# Mutating a minibinder against a DUF1971 domain-containing protein

The starting design is a helical minibinder of 89 residues. It lays its first two helices against the strands and neighbouring loops of its target, a DUF1971 domain-containing protein from an unclassified Symbiopectobacterium.

Target sequence: MMISIPENYIHKYASTFWSHDSLPELVLGIHASKPGVYGSLSVMQGAVSYQVFSAADAPMPDSETRIEAGAFWVMTPDQWQRIAPLTEDSYFMIDFFADPEVKLQGFGLNKVLNVVERGIE

Starting design: SKQLLKIIVLRYYQFLEFLARDEGGDEDRFSRVVSYMLKALDRLIPPRPFSSESVRKFVRELKRAKKKGVSVEDVIELIKEFLRSLARQ

Backbone model:
């Protein structure tokens, strides 16, 4: 299935570049973008697993996709997702897009992502 | 889309610039990342006649520069000039 970002959407936020050892906790856990926010996952070195879950507390992903260096993947707004580095040299980042009318508030990744409560506290 | 192409080129530019400055001239890694960039562009650029000539020219120039082993600085300048041209559209 080919998914594209709507042509009228504009860039709203960029992550820093992340490596195997520098992922923020938000990305390591199951998370979802805020309503109407698309992401473009770009892998610059190594490989990552893009995982989709049926629910925020699902124990296993419904699907996994290997994204290798030179590839990018469009992340849709209505998915529970997680990114897992697969190689020690993984180097990647995410750009976020939304309708010009959308006003995103917060700092850092909290502008574009909703934090998932960890399972058992 | 045109916005996604611009952004992906910008992200490769930033990573390549980082490699040139912060990784101390690791020419093999730089060359590999240029190849990754070309792979990404191949997926983003529609086939003729639906792709712009300026984008196709950029890809040809980048491929030629990589093949001829031109300097890291010249490769970075080539990408920077393309980004400038996209900003004018």

On helix 1, Arg11 forms a salt bridge with target Asp95, Tyr12 hydrogen-bonds to the backbone of target Val43 and Gly70, and Phe15 rests against target Phe17, Met44, Gln45 and Tyr91. Helix 2 runs past target Ala69, Gly70 and Phe72.

Every structure and every change in binding here comes from prediction, not measurement. Each candidate is compared with the parent sequence, the best design so far. Residues belong to the binder unless marked as the target's.

## Candidate 1

Problem: Characterise the predicted effect on binding of Lys39 to Gln.

Solution: Improved binding is predicted. Both side chains, on helix 2, lie against target Gly70. The difference appears at nearby Arg43, which gains a hydrogen bond to the backbone of target Gly70 and contact with target Ala71. Removing a neighbouring positive charge may help the arginine settle there. This candidate becomes the parent sequence.

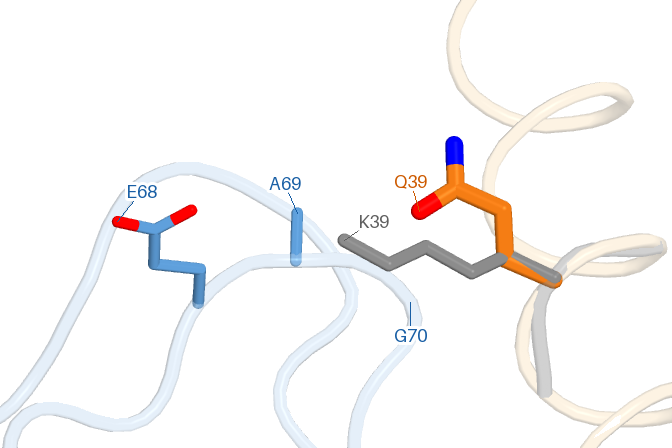
Lys39 to Gln beside target Glu68, Ala69 and Gly70, with the old side chain gray, the new one orange and target residues blue. Here and below, any dashes link polar atoms that lie close in one sampled model; the text counts only contacts that most of the models share.

## Candidate 2

Problem: With Phe15 to Ile and Leu44 to Met, is binding predicted to be tighter or looser than the parent sequence's?

Solution: Far looser, by prediction. In the parent, Phe15 covers target Met44, Gln45 and Tyr91, while Leu44 on helix 2 meets target Phe72. The candidate cannot be placed reliably on the target. Branched isoleucine may be a poor substitute for a flat ring, but either mutation could be responsible. Neither is kept.

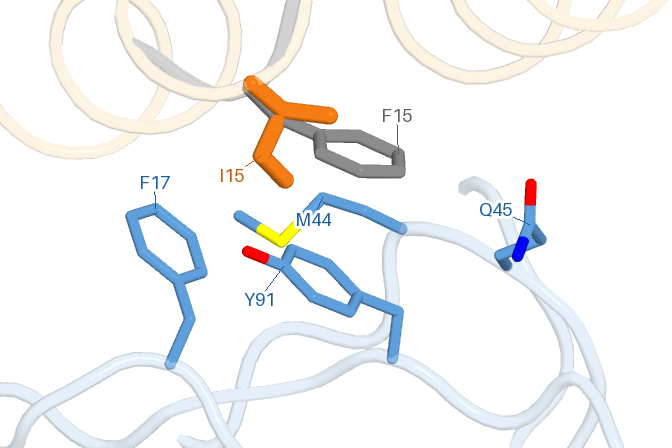
Phe15 to Ile, overlaid on the parent's pose, with target Phe17, Met44, Gln45 and Tyr91.

## Candidate 3

Problem: Does Arg11 to Ala leave predicted binding intact?

Solution: No, it impairs predicted binding. Arg11 reaches across target Met44 and Met93 to pair with target Asp95. Alanine retains only the contact with target Met93, and although Phe18 now meets target Tyr91, Gln39 leaves target Gly70. Arginine's length and positive charge probably both suit this site, and it stays.

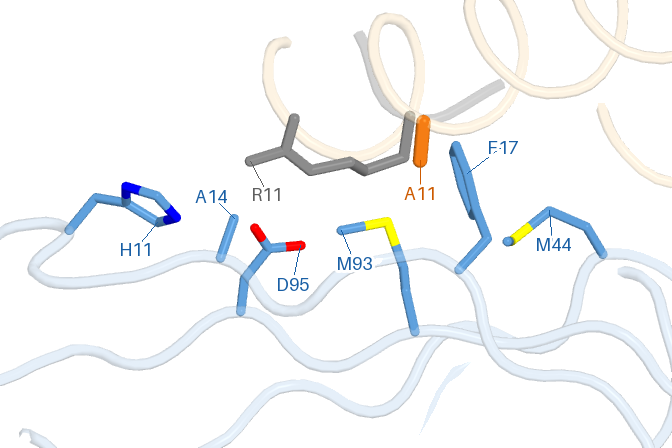
Arg11 to Ala, with target His11, Met44, Met93 and Asp95.

## Candidate 4

Problem: Would swapping the parent sequence for the Arg29 to Lys candidate improve predicted binding?

Solution: No, it is predicted to be a lateral change. Arg29 on helix 2 hydrogen-bonds to target Gln45, which the shorter lysine only grazes, and Gln39 loses contact with target Gly70. The hydrogen bond therefore seems dispensable, at least while the positive charge remains. The parent sequence stands.

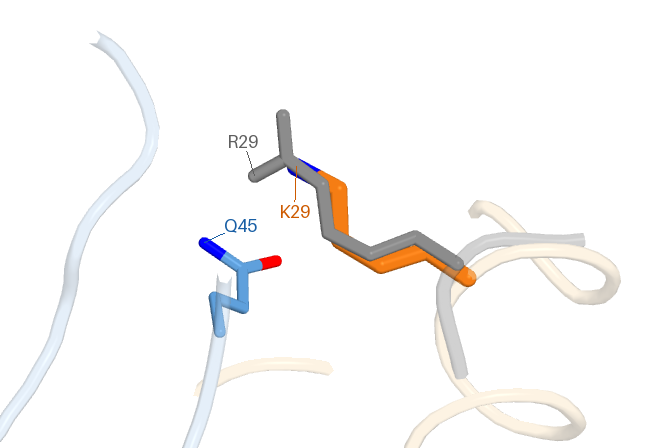
Arg29 to Lys beside target Gln45.

## Candidate 5

Problem: Is Tyr36 to Phe expected to strengthen, weaken or preserve binding?

Solution: It weakens binding, by this prediction. Either ring, projecting from helix 2, sits against target Ala69 and Gly70, so the contacts do not explain the cost of removing the hydroxyl. Tyr36 is retained.

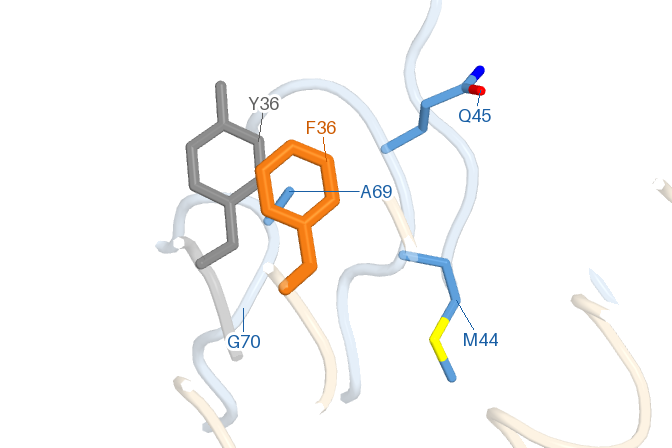
Tyr36 to Phe, with target Met44, Gln45, Ala69 and Gly70.

## Candidate 6

Problem: Characterise the predicted outcome of Tyr12 to Trp together with Lys63 to Glu.

Solution: Predicted binding improves. Tyr12 touches target Met44 and hydrogen-bonds to the backbone of target Val43 and Gly70. Tryptophan gives up those bonds and lies against the same residues, perhaps because its broader ring covers this patch well. Arg11 gains packing against target Asp95, while Ile8 parts from target Phe72.

Position 63, on helix 3, has no lasting target contact in either form. That makes Trp12 the likelier cause, though the pair does not separate them. Both mutations enter the parent sequence.

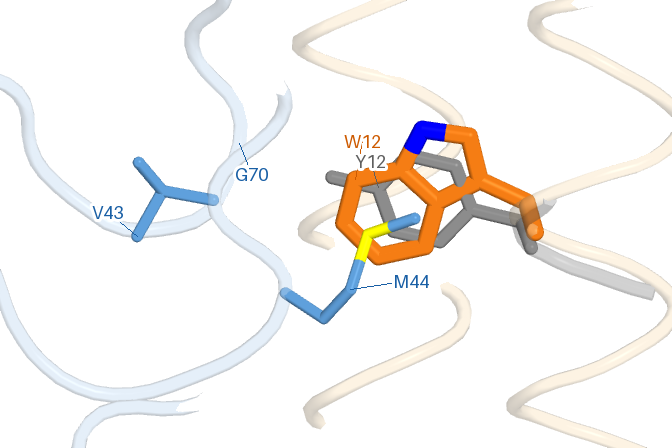
Tyr12 to Trp, with target Val43, Met44 and Gly70.

## Candidate 7

Problem: Is a candidate carrying Lys2 to Arg and Phe15 to His predicted to bind more tightly or more loosely?

Solution: Neither; it is expected to bind about as well. Histidine keeps phenylalanine's contacts with target Met44, Gln45 and Tyr91 and adds a hydrogen bond to that glutamine, suggesting that a more polar ring can serve here. Position 2, in the opening loop, holds no steady contact before or after. The parent sequence is unchanged.

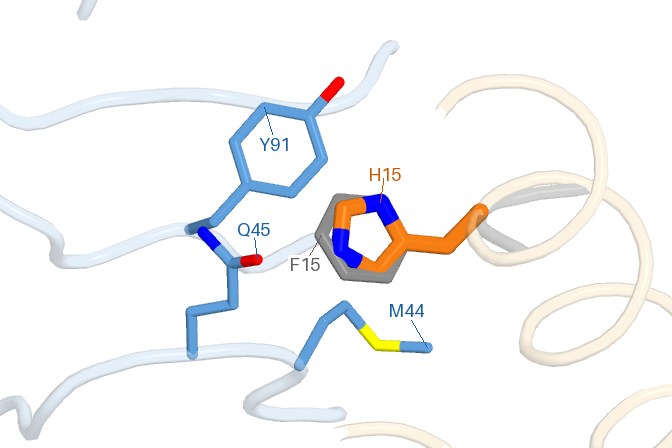
Phe15 to His, with target Met44, Gln45 and Tyr91.

## Candidate 8

Problem: Does Val59 to Ile leave modelled binding intact?

Solution: Yes, it is essentially untouched in the prediction. Neither side chain at this helix 3 position engages the target, so the extra carbon probably has little bearing on the interface. The mutation is not carried forward.

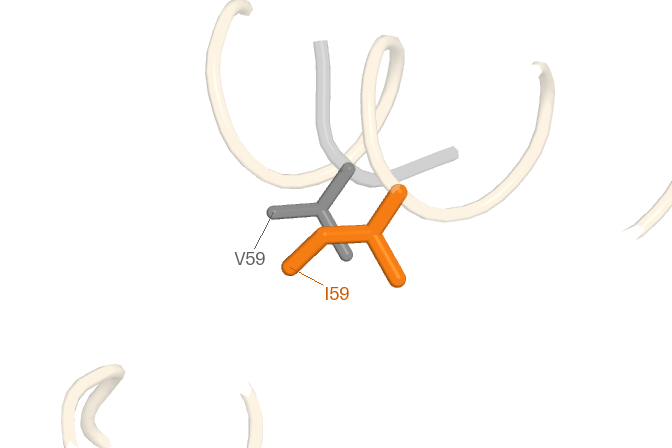
Val59 to Ile, with no target residue near enough to draw.

## Candidate 9

Problem: Would adopting Ile8 to Asn and Trp12 to Tyr improve predicted binding?

Solution: No, a large setback is predicted. In the parent, Ile8 on helix 1 brushes target Ser40 and Ser42, and Trp12 covers target Val43, Met44 and Gly70. No dependable pose emerges for the candidate. Since earlier designs dock with Tyr12, polar asparagine may be disturbing helix 1 or its packing, although its effect is not isolated. Both mutations are dropped.

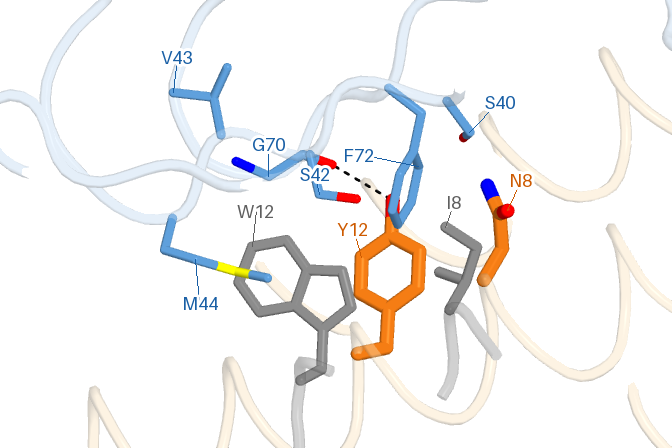
Ile8 to Asn and Trp12 to Tyr, with target Ser40, Ser42, Val43, Met44, Gly70 and Phe72.

## Candidate 10

Problem: What is your best estimate for Arg11 to Glu with Ala40 to Leu: stronger, weaker or preserved binding?

Solution: Much weaker, by the computed estimate, and the candidate's placement is uncertain. Glutamate puts a negative charge where Arg11 pairs with acidic target Asp95. Leucine adds bulk where Ala40, on helix 2, shares a backbone hydrogen bond with target Gly70. Repulsion, crowding or both could be at work, and the parent sequence stays.

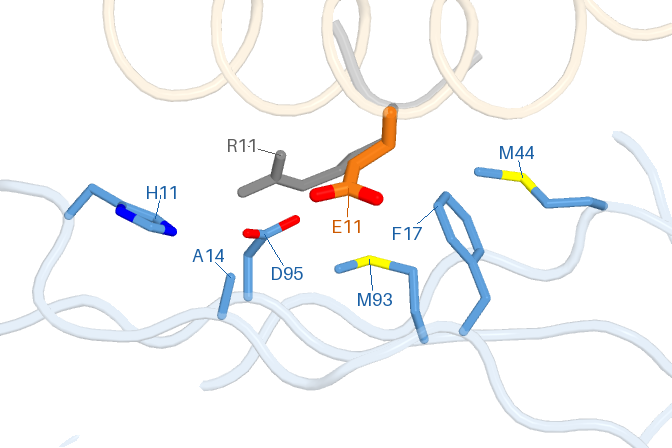
Arg11 to Glu, overlaid on the parent's pose, with target His11, Met44, Met93 and Asp95.

## Candidate 11

Problem: Characterise the predicted outcome of Gln14 to Arg with Phe15 to Gly.

Solution: Severely impaired binding is predicted. In the parent, Gln14 leans on target Phe17 and Phe15 on target Met44, Gln45 and Tyr91, but the candidate has no trustworthy pose to compare. Glycine removes the ring and tends to loosen helices, a plausible cause, though Arg14 may contribute. Neither mutation is kept.

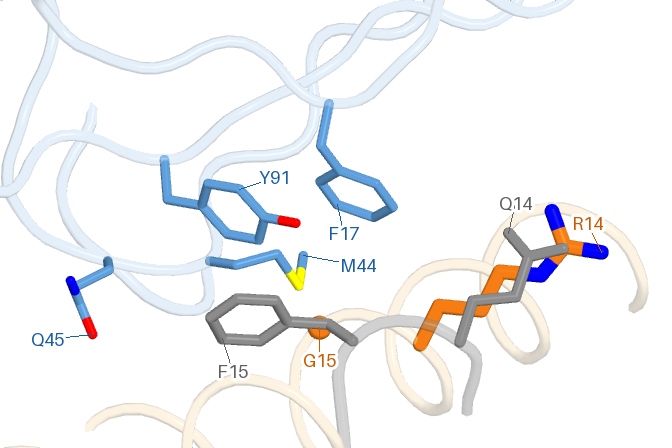
Gln14 to Arg and Phe15 to Gly, with target Phe17, Met44, Gln45 and Tyr91.

## Candidate 12

Problem: Does Leu4 to Trp make modelled binding tighter or looser?

Solution: Neither; modelled binding is about the same. Leu4, early in helix 1, touches target Phe97. Tryptophan keeps that contact, spreads over target Ser4, Ile5, Ser40, Phe72 and Val74, and hydrogen-bonds to target Ser40. The contacts do not reveal why this wider footprint brings no gain. Leu4 remains.

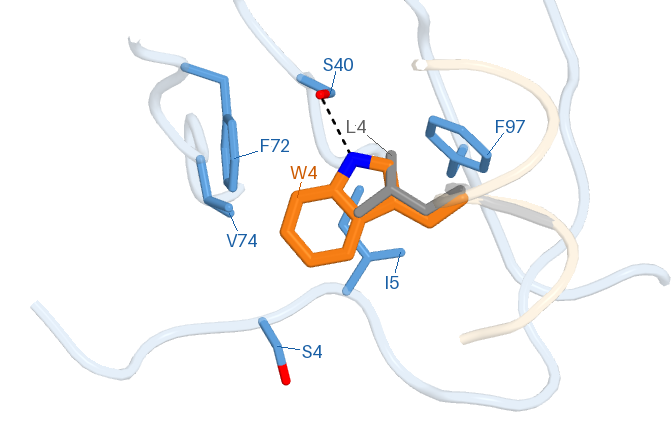
Leu4 to Trp, with target Ser4, Ile5, Ser40, Phe72, Val74 and Phe97.

## Candidate 13

Problem: Does Trp12 to Leu leave predicted binding intact?

Solution: No, it greatly impairs predicted binding. Where tryptophan spans target Val43, Met44 and Gly70, leucine only skims the glycine, and the binder shifts. Ile8 now meets target Phe72, and Arg11 trades packing against target Asp95 for target Ser42 and Met44. Gln14 loses target Phe17, and Phe15 loses target Tyr91. This single mutation suggests that a large ring at position 12 seats the whole helix. Trp12 stays.

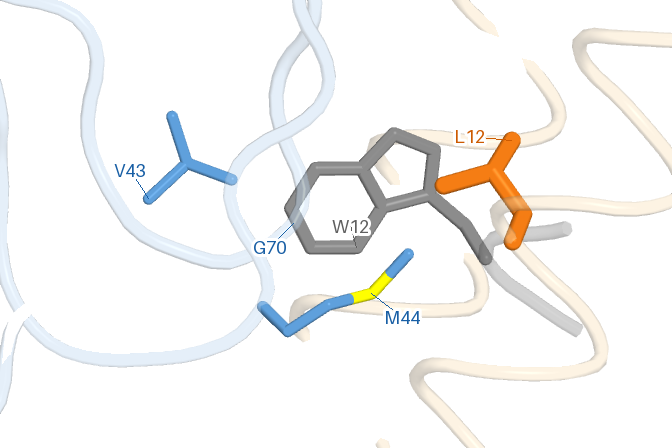
Trp12 to Leu, with target Val43, Met44 and Gly70.

## Candidate 14

Problem: Would a candidate with Phe18 to Glu and Glu77 to Arg improve on the parent sequence's predicted binding?

Solution: Yes, an improvement is predicted. Phe18 on helix 1 has no stable target contact, whereas glutamate hydrogen-bonds to target Tyr91, whose hydroxyl is a natural partner for a carboxylate. Ser1 also settles against target Ile5 and hydrogen-bonds to the backbone of target Ile5 and Tyr9. Position 77, on helix 4, engages the target in neither form, but an indirect effect cannot be excluded. Both mutations join the parent sequence.

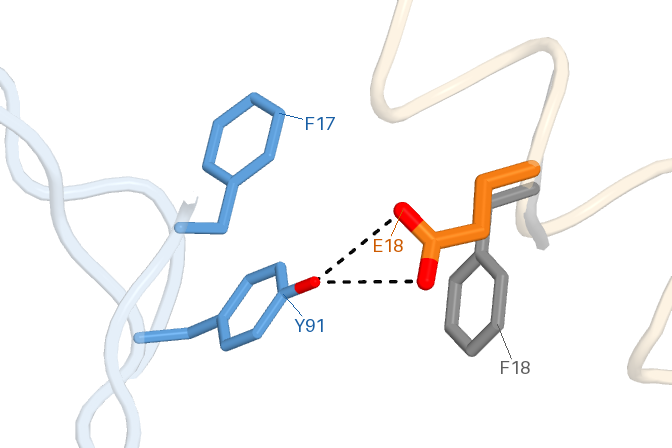
Phe18 to Glu, with target Phe17 and Tyr91.

## Candidate 15

Problem: Is Pro47 to Tyr expected to strengthen, weaken or preserve binding?

Solution: It preserves binding, by this prediction. Pro47 sits in a loop without a persistent target contact. Tyrosine reaches target Ile3, but Leu4 loses its contact with target Ile5, so gain and loss may cancel. The parent sequence stands.

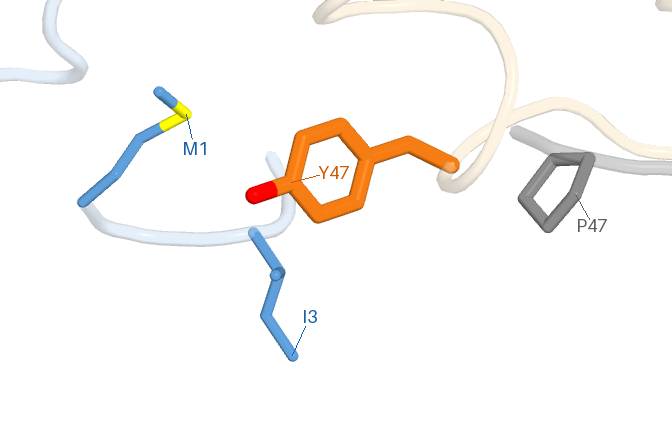
Pro47 to Tyr, with the parent overlaid on the new pose, beside target Met1 and Ile3.

## Candidate 16

Problem: Characterise the predicted outcome of Trp12 to Ile with Arg29 to Ile.

Solution: Predicted binding is greatly impaired, and no convincing pose is found. The mutations remove the ring lying on target Val43, Met44 and Gly70 and the hydrogen-bond donor to target Gln45. Candidates 4 and 13 point toward the ring as the greater loss, without proving it. Both mutations are discarded.

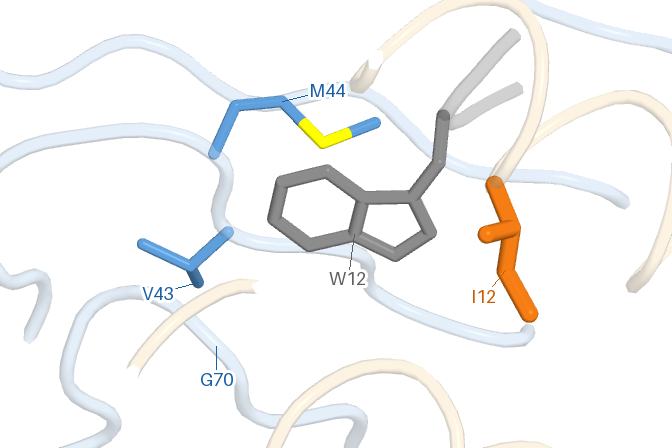
Trp12 to Ile, with target Val43, Met44 and Gly70.

## Candidate 17

Problem: With Tyr13 to Trp and Lys80 to Arg, is binding expected to be tighter or looser?

Solution: Much looser, as modelled. Neither position 13 on helix 1 nor position 80 on helix 4 steadily touches the target, before or after. Elsewhere, Lys2 loses a hydrogen bond to target Glu7, Glu18 meets target Phe17, and Tyr36 replaces Gln39 and Ala40 in packing against target Gly70. Altered packing within the binder is possible, but the contacts give no direct explanation. Neither mutation is kept.

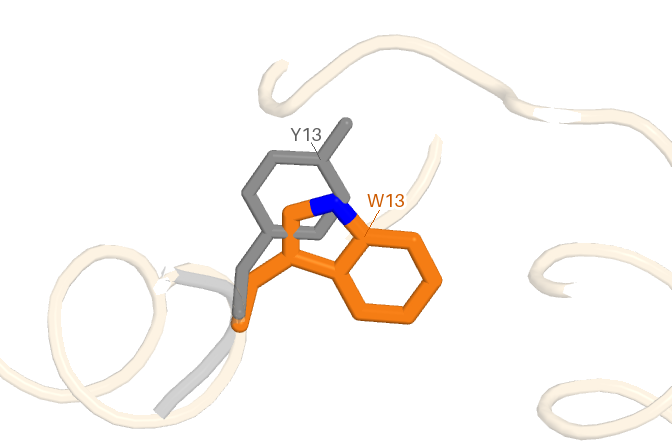
Tyr13 to Trp, with no target residue near enough to draw.

## Candidate 18

Problem: Do Ile8 to Val and Tyr36 to Asn leave predicted binding intact?

Solution: No, predicted binding falls sharply. Valine loses isoleucine's faint contact with target Ser40. Asn36 still touches target Ala69 and adds a hydrogen bond to the backbone of target Met44, but Ser1 lets go of target Ile5 and Tyr9. The result fits a preference for tyrosine at position 36, as in candidate 5, though shortening Ile8 may also matter. The parent sequence is retained.

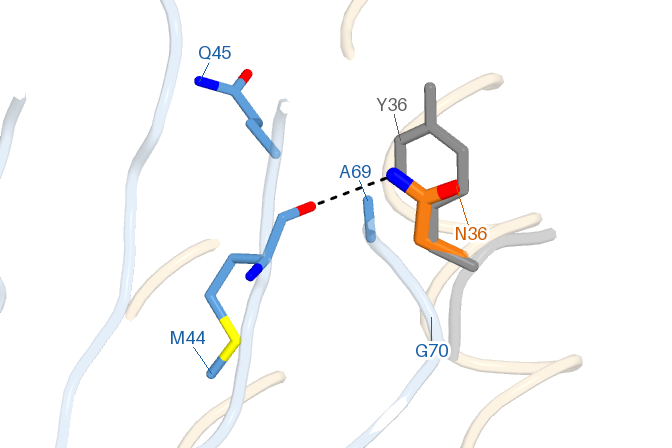
Tyr36 to Asn, with target Met44, Gln45, Ala69 and Gly70.

## Candidate 19

Problem: Would swapping the parent sequence for the Val34 to Phe candidate improve predicted binding?

Solution: No, a setback is predicted. Position 34 on helix 2 has no regular target contact with either side chain, yet Lys2 loses its hydrogen bond to target Glu7 and Leu4 leaves target Ile5. The bulkier ring may disturb how the binder's helices fit together. Val34 stays.

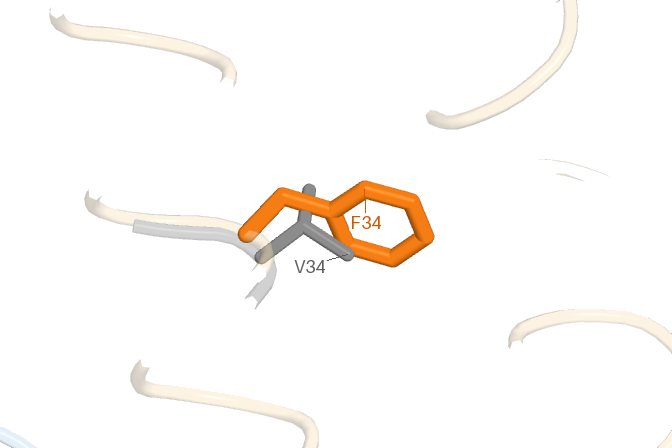
Val34 to Phe, with no target residue near enough to draw.

## What this target wants from a binder

The best design overall is candidate 14, whose predicted binding is far better than the starting design's and whose interface is modelled with confidence. It carries Tyr12 to Trp, Phe18 to Glu, Lys39 to Gln, Lys63 to Glu and Glu77 to Arg.

Final design: SKQLLKIIVLRWYQFLEELARDEGGDEDRFSRVVSYMLQALDRLIPPRPFSSESVRKFVRELERAKKKGVSVEDVIRLIKEFLRSLARQ

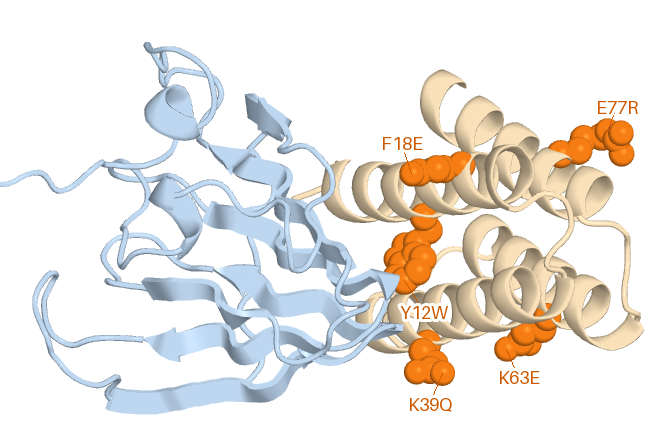
The final complex, with the target pale blue, the binder pale orange and side chains that differ from the start as orange spheres.

The predictions favor an interface centred on helix 1. Position 11 calls for a long, positive side chain that crosses target Met93 to reach target Asp95. Position 12 calls for a large aromatic, apparently best as tryptophan, over target Val43, Met44 and Gly70. Evidence from paired mutations suggests a flat ring, phenylalanine or histidine, at position 15, isoleucine at position 8, and glutamate at position 18 facing target Tyr91.

On helix 2, the predictions favor Tyr36 and Gln39 beside target Ala69 and Gly70, and probably a small residue at position 40, where the backbones meet. Positions 4, 29, 47 and 59 tolerate the substitutions tried, without benefit.

The predictions argue against alanine or an acid at position 11, aliphatic replacements at position 12, and probably ring loss at position 15. Added bulk away from the interface, at position 34 and possibly 13, also carries a cost. Extra contacts alone do not ensure better predicted binding, and the favored designs keep Arg11, Trp12 and the ring at position 15 seated on the target's strands.